User: What is the target, and where does the binder sit?

Expert: It is an anti-sigma factor antagonist from an unclassified Streptomyces, possibly just one domain of it. The site is mostly helical, with an adjoining loop. Every structure and outcome here is a computed prediction, not an assay result.

User: The target sequence is: MANGWTVVEANEEIDIVSAPLVHAAVIRRLAEDHRHFVLDLCSTHFLDSMGLGMIVAVTKRIKTRQGSLRIACSDERLLRVFFLGGLRHIYSFHDSVEQAIAQPPSEEGLAGWPGRRN

The starting design, a 65-residue minibinder, is: PSLADFMEREIDKILVFYGGPPSEEIREIIEKILEVASSPKADSKEGQEKIKELFRELFEALINQ

Backbone model:
């Protein structure tokens, strides 16, 4: 854990092969009572519908545990997948893991899904 | 293969991790996506924007259910 965050590093491509692995890593940490996650997409350059389905599913599971999920991603192409899919309002996006973990998890992070309005 | 067939396959992939049959709300959103994808306006700017809006609704429903 880093500054109260559990960092889950994703693969360079998130697809039918790797999405289940990322999903399982998050589920295992939730079973170990981790609740505050950074999904590290900094090395990821491809994300398909399996990957989106995985991200949505772990979001629901983390939300059920009143946890937090931040996304570390600086690749503009990948960010566009989130923006065009309408997921921009759900997550905070950070250019790096270091930026994503700079502030510890807050109670607002726990309560802010998807009801946070700015 | 049609745009609707393609979209149906992509939605099936999105649902792999959902863990059960889709709710009525989710099914209705999926039907709307496939209806727009089957329409003559599917590749128009308006049709594509509608499909994007419906996928947003789908993802929000999946997260909140």
């Amino acid at each position: 854990m880093a500054n109260g965050w559990t960092v889950v590093e994703a693969n360079e491509e998130i697809d039918i092969v790797s999405a289940p692995l990322v999903h399982a890593a998050v589920i295992r940490r939730l079973a170990e009572d981790h609740r505050h996650f950074v999904l590290d997409l900094c090395s990821t350059h491809f994300l398909d519908s399996m990957g989106l389905g995985m991200i949505v599913a772990v979001t629901k599971r983390i939300k059920t545990r009143q946890g937090s999920l931040r996304i570390a991603c600086s690749d503009e192409r990948l960010l566009r997948v989130f923006f065009l899919g309408g997921l921009r309002h759900i997550y905070s996006f950070h250019d790096s893991v270091e930026q994503a973990i700079a502030q510890p998890p807050s109670e607002e992070g726990l309560a802010g899904w998807p009801g946070r309005r700015n | 293969p049609s745009l609707a067939d393609f979209m149906e396959r992509e939605i099936d992939k999105i649902l792999v991790f959902y863990g059960g049959p889709p709710s009525e709300e989710i099914r209705e959103i999926i039907e709307k996506i496939l209806e727009v994808a089957s329409s003559p306006k599917a590749d128009s700017k308006e049709g594509q924007e509608k499909i994007k809006e419906l996928f947003r609704e789908l993802f929000e429903a999946l997260i909140n259910q």

How do they meet?

Expert: The binder's first helix and following loop lie against target A19, P20, H23, S49, M50, G53 and M54. Its third helix meets target V56, T59, K63 and the stretch from G85 to H89. Each variant makes swaps in the template, the best binder so far, and is compared with it.

User: What happens with K to H at position 13 and I to V at 14?

Expert: The variant underperforms badly in silico, with no reliable placement on the target. In the first helix, K13 rests against target S49 and M50, and I14 against S49 and G53. Shorter side chains may leave that surface poorly covered.

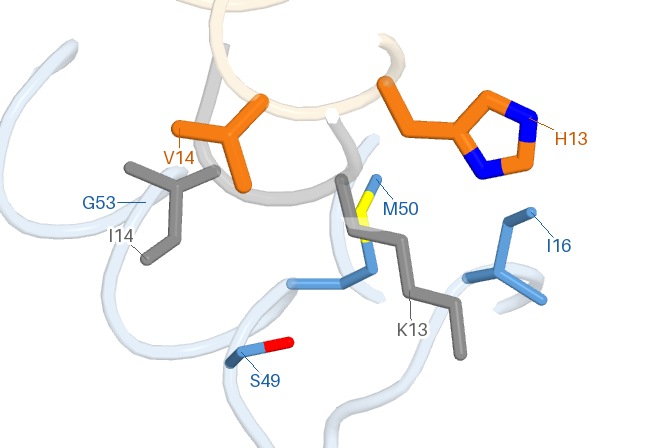
K to H at 13 and I to V at 14 near target S49, M50 and G53, with old side chains gray, new ones orange and target residues blue. The close-ups each come from a single predicted structure, whose polar contacts are dashed; some don't hold up in repeat predictions, and the text doesn't count them.

User: And P to S at position 1 with K to E at 45?

Expert: This outperforms the start in silico and becomes the template. Neither the chain's tip nor position 45, in the third helix, keeps contact with the target before or after, so contacts don't explain the gain.

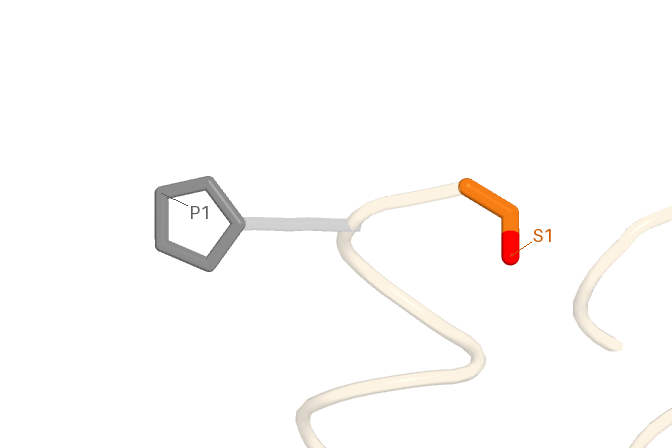
P to S at 1, the old binder overlaid on the new pose, with no target residue close enough to draw.

User: What about K to R at position 13 and I to V at 63?

Expert: These are expected to hurt greatly, and the binding pose becomes uncertain. I63, ending the third helix, touches target V56, T59, I90 and P114. Valine may underfill that largely nonpolar patch, or arginine's broader tip may fit poorly by target M50.

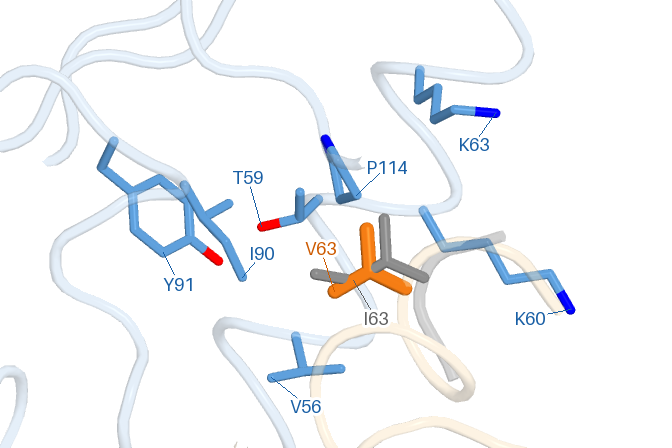
I to V at 63, overlaid on the earlier pose, with target V56, T59, I90 and P114.

User: E to R at position 8, K to A at 52 and L to Q at 62?

Expert: The variant underperforms severely in silico and finds no dependable pose. E8 has no lasting contact, K52 grazes target L84, and L62 leans on target V56. A polar glutamine against that valine is a plausible culprit, though it isn't isolated.

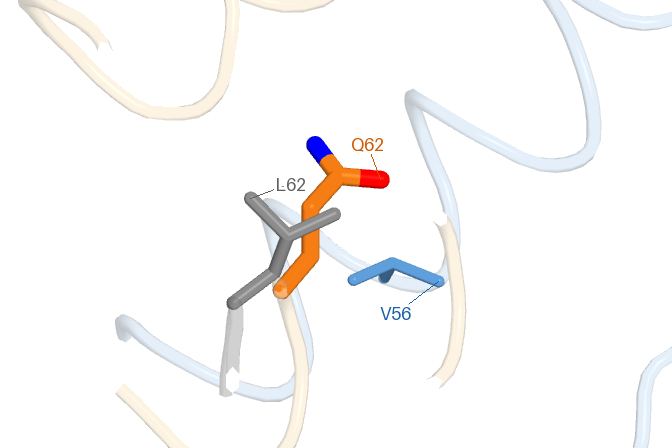
L to Q at 62 beside target V56.

User: How about G to E at position 20 and R to T at 56?

Expert: They are expected to help, and both enter the template. Loop residue G20 has no steady partner, whereas E20 forms a salt bridge with target K60. In the third helix, R56 lies against target H89, while the compact T56 settles on G86. Either the charge pairing or the new fit could be responsible.

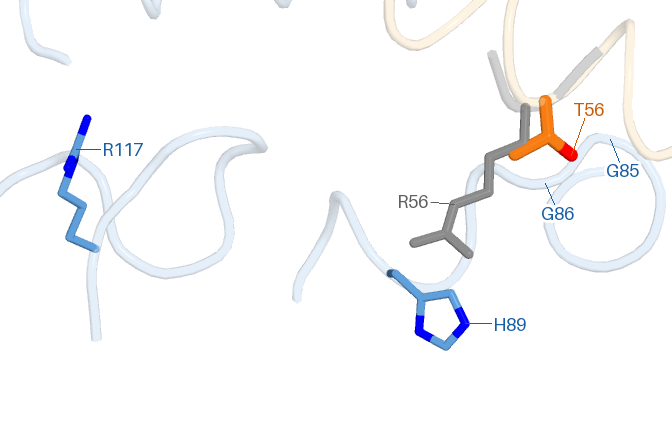
R to T at 56 with target G85, G86, H89 and R117.

User: L to Y at position 3 and L to M at 62?

Expert: The variant comes out level in silico, so the template stays. Position 3 remains off the interface, and methionine, also nonpolar, keeps leucine's contact with target V56.

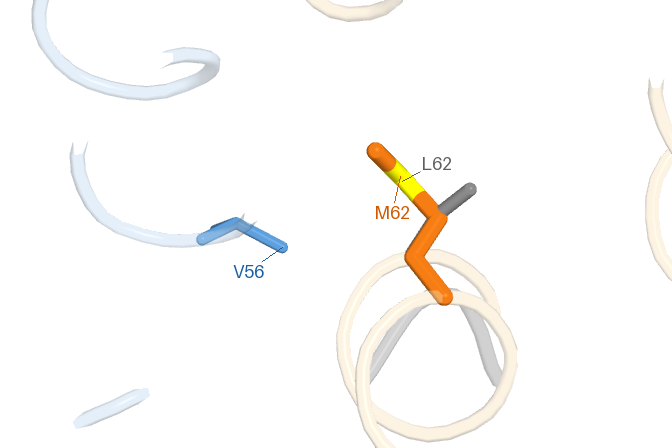
L to M at 62 next to target V56.

User: K to E at position 32 and S to A at 39?

Expert: Little change is expected, and neither is kept. These positions, in the second helix and a loop, don't engage the target in either form.

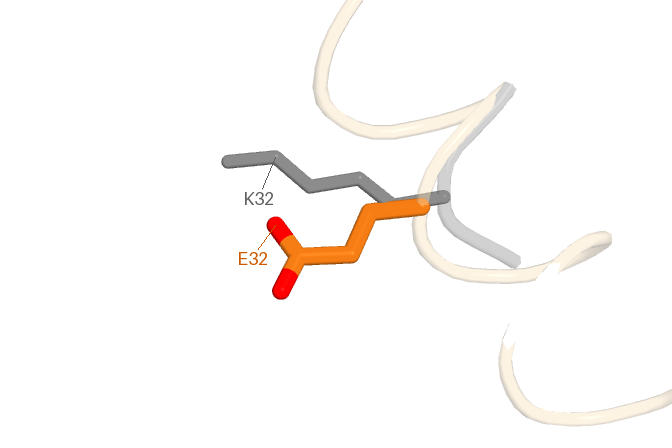
K to E at 32, with no target residue near enough to show.

User: What of I to Q at position 14 and V to L at 16?

Expert: The pair is expected to hurt a great deal, leaving the pose unresolved. Glycine has no side chain, so target G53 offers a flat surface that probably suits nonpolar I14 better than glutamine. Leucine also changes the shape that V16 presents to target M50.

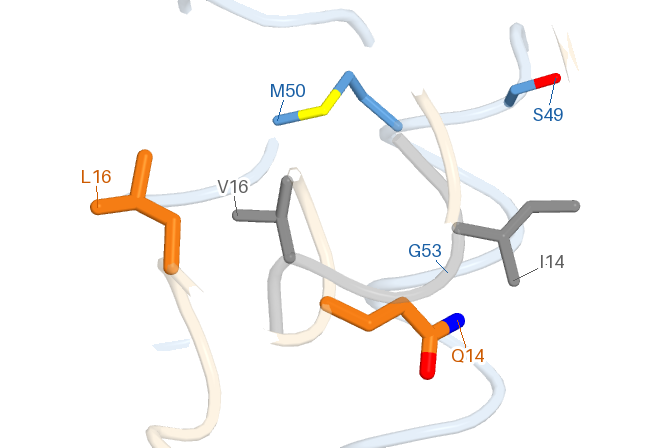
I to Q at 14 and V to L at 16, overlaid on the earlier pose, with target S49, M50 and G53.

User: F to I at position 17 and K to F at 52?

Expert: In silico this underperforms by a wide margin, without a credible pose. F17, just past the first helix, nestles among target A19, P20, H23, M50, G53 and M54. Isoleucine probably can't fill that pocket as the ring does, though added bulk near target L84 may also matter.

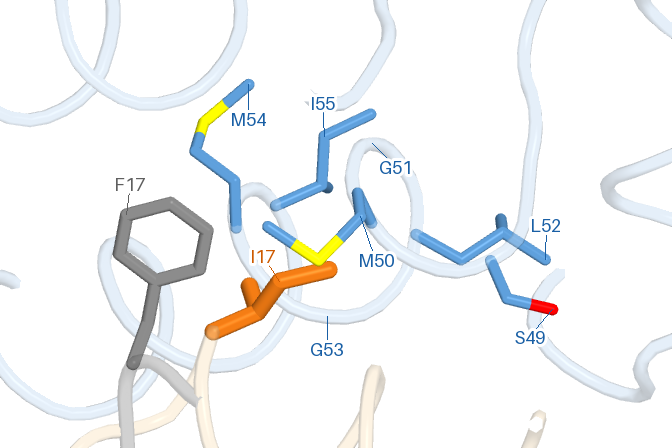
F to I at 17, overlaid on the earlier pose, with target M50, G53 and M54.

User: V to L at position 16 with F to T at 59?

Expert: The variant underperforms in silico. L16 still touches target M50. In the third helix, F59 covers target V56, G85 and L87; T59 loses G85 but hydrogen-bonds to the G86 backbone. Binder K52, F55 and E60 gain contacts too, yet these apparently don't offset the smaller nonpolar surface or the swap at 16.

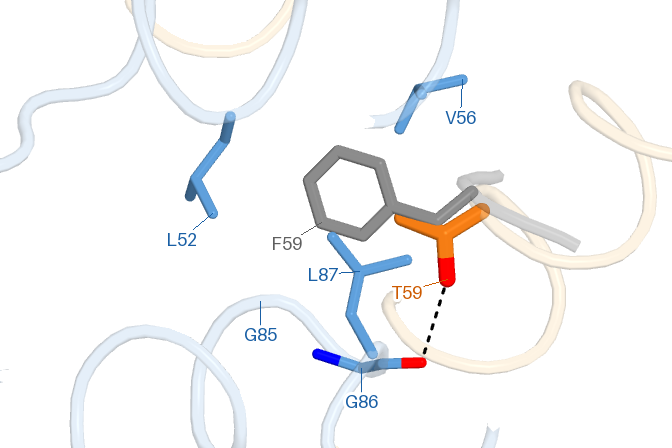
F to T at 59 among target V56, G85, G86 and L87.

User: Y to Q at position 18, K to Q at 52 and L to M at 62?

Expert: Together they outperform the template in silico and are carried forward. Where K52 only grazes target L84, Q52 hydrogen-bonds to the backbone of target F83. In the loop, Y18 brushes target K60, and Q18 also brushes V56 and A57. M62 stays on target V56, while binder Q65 loses its backbone hydrogen bond to K60. The swap at 62 looked neutral earlier, which points toward 18 or 52.

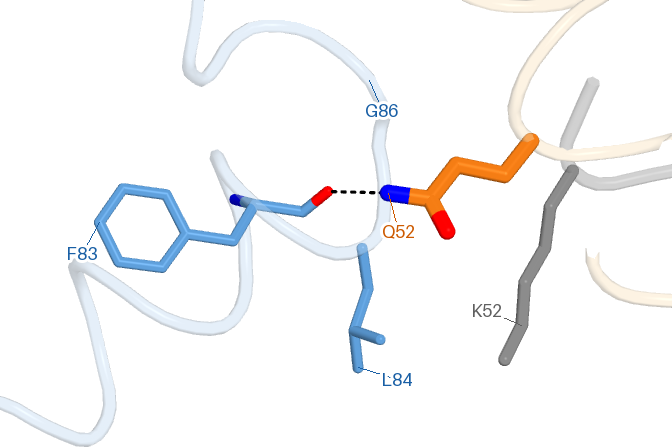
K to Q at 52 with target F83, L84 and G86.

User: E to D at position 10, V to L at 16 and T to Q at 56?

Expert: These are expected to hurt substantially. D10 preserves E10's hydrogen bond to target S49, but L16 loses hold of target M50. In this template T56 hydrogen-bonds to the target's G86 backbone; Q56 touches G86 and H89 without that bond. Either loss could contribute.

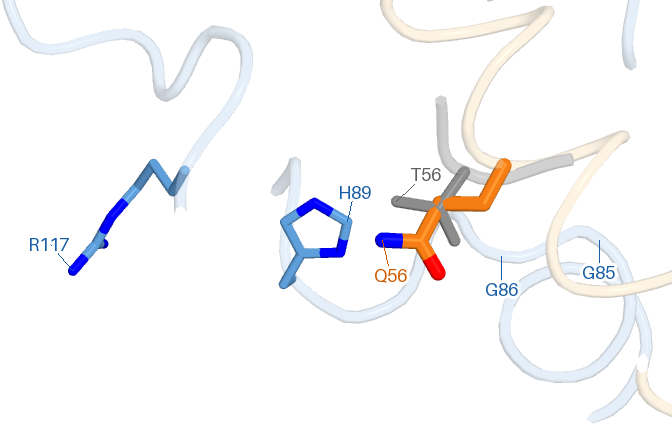
T to Q at 56 near target G85, G86, H89 and R117.

User: E to D at position 10 with F to Y at 17?

Expert: The variant underperforms heavily in silico and has no trustworthy placement. Tyrosine may push a hydroxyl into the largely nonpolar pocket by target M50 and M54. Aspartate could still reach target S49 in the previous variant, but that also fared poorly, so it isn't cleared.

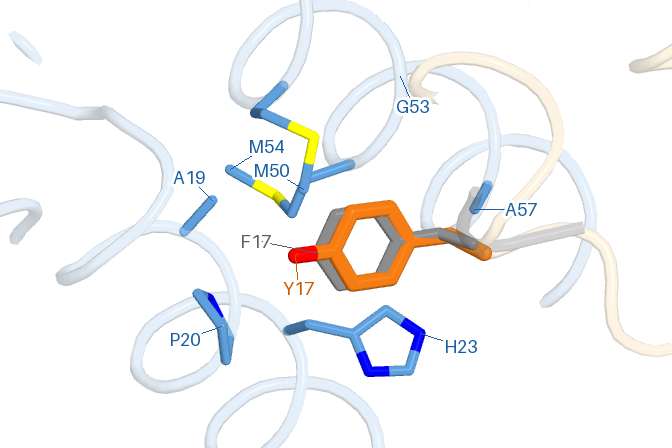
F to Y at 17 with target A19, P20, H23, M50, G53 and M54.

User: I to V at position 14, E to D at 20 and E to G at 60?

Expert: This set is expected to hurt. V14 keeps target S49 and G53, but the shorter D20 only skims target K60, losing the salt bridge. Glycine gives up E60's faint touch on target I90 and may loosen the third helix.

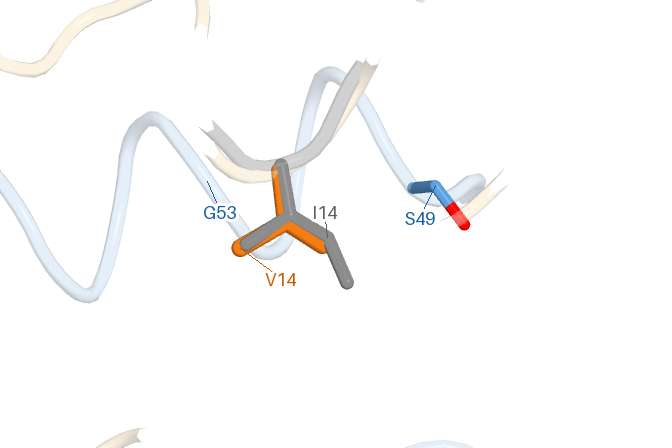
I to V at 14 against target S49 and G53.

User: Q to I at position 18 and F to R at 55?

Expert: The result underperforms sharply in silico. I18 presses on target V56. Where F55 brushes target G85, R55 rests on it and hydrogen-bonds to the L84 backbone. Despite further gains elsewhere, binder V16, T56 and M62 lose their packing against target M50, G86 and V56 respectively, suggesting that the binder shifts into a poorer fit.

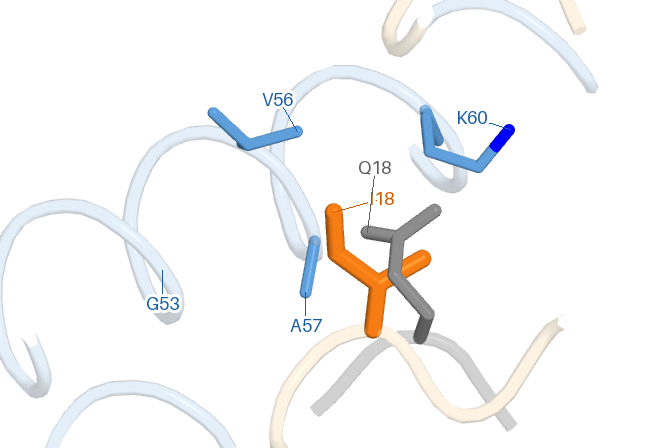
Q to I at 18 with target G53, V56, A57 and K60.

User: I to N at position 14 and T to Q at 56?

Expert: A large loss is expected, and no pose is convincing. Asparagine brings a polar group to the flat surface at target G53, and glutamine replaces the threonine bonded to target G86. Both ends of the interface may suffer.

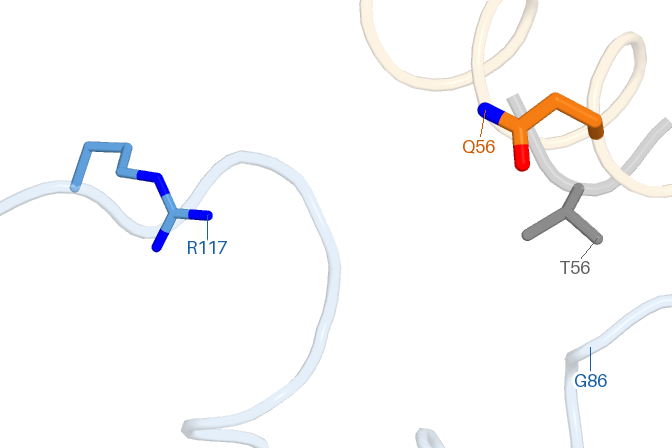
T to Q at 56 beside target G86 and R117.

User: I to Q at position 14 and Q to H at 65?

Expert: The variant underperforms drastically in silico, its placement unsettled. Terminal Q65 hardly meets target K60, so losing isoleucine from target S49 and G53 is the likelier cause.

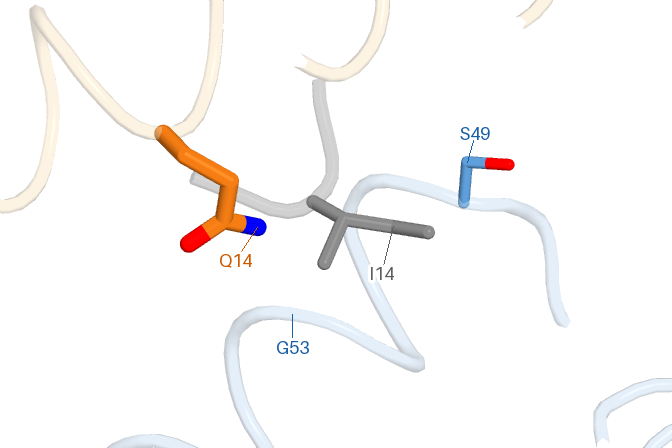
I to Q at 14, overlaid on the earlier pose, with target S49 and G53.

User: I to Y at position 14, F to Y at 55 and F to L at 59?

Expert: They are expected to hurt severely, with no clear pose emerging. Y14 may be too bulky against target G53, L59 may cover target V56 and L87 less fully, and Y55 adds a hydroxyl near target G85. Their effects can't be separated.

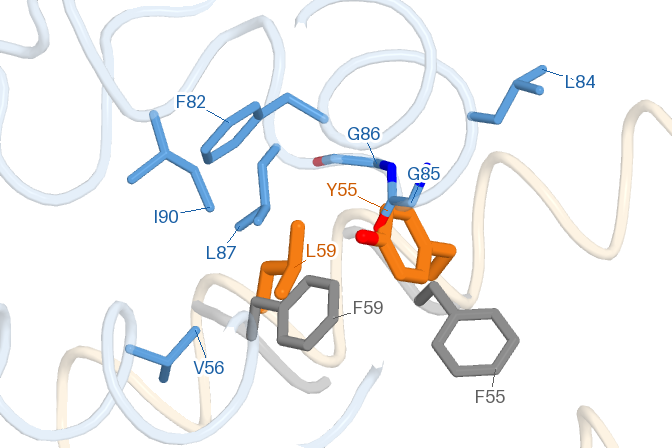
F to L at 59 and F to Y at 55, overlaid on the earlier pose, with target V56, G85 and L87.

User: N to V at position 64 and Q to W at 65?

Expert: This underperforms the template by far in silico. N64 hydrogen-bonds to target K63, which valine's side chain cannot do; it merely grazes K63 and P114. W65, like Q65, just brushes target K60, and binder E20 loses its salt bridge to that lysine. The lost polar links probably matter.

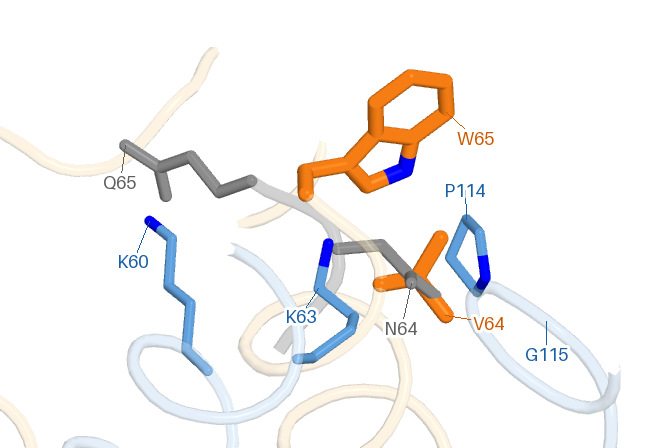
N to V at 64 and Q to W at 65 with target K60, K63 and P114.

User: Which design is best overall?

Expert: The template carrying S1, Q18, E20, E45, Q52, T56 and M62. It far outperforms the start in silico, with a confidently predicted interface.

Its sequence is: SSLADFMEREIDKILVFQGEPPSEEIREIIEKILEVASSPKADSEEGQEKIQELFTELFEAMINQ

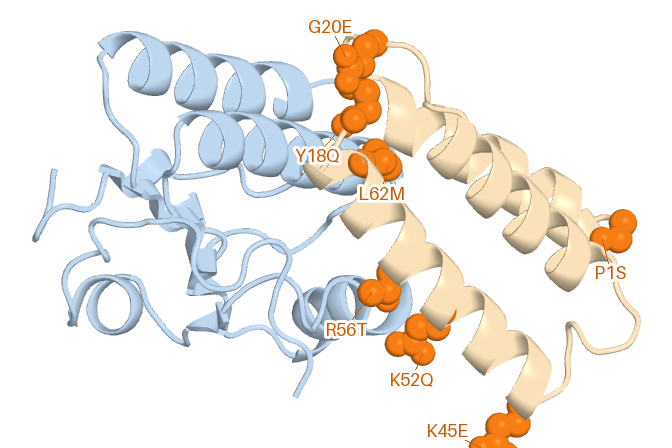
The whole final complex, target pale blue and binder pale orange, with side chains that differ from the start as orange spheres.

User: What does this target want from a binder?

Expert: The predictions favor two nonpolar anchors, though the swaps always come in groups, so individual roles are inferred. One has F17 in the pocket by target M50 and M54, I14 on G53, and V16 and K13 against M50. The other has F59, I63 and methionine or leucine at 62 around target V56.

Around these, they favor polar side chains of the right reach: binder E10 to target S49, E20 to K60, Q52 and T56 to the backbone at F83 and G86, and N64 to K63.

They disfavor replacing I14 or F17, even with close relatives, along with leucine at 16, smaller residues at 59, shorter acids at 10 or 20, and a nonpolar residue at 64. New contacts are not expected to help when they cost the established ones.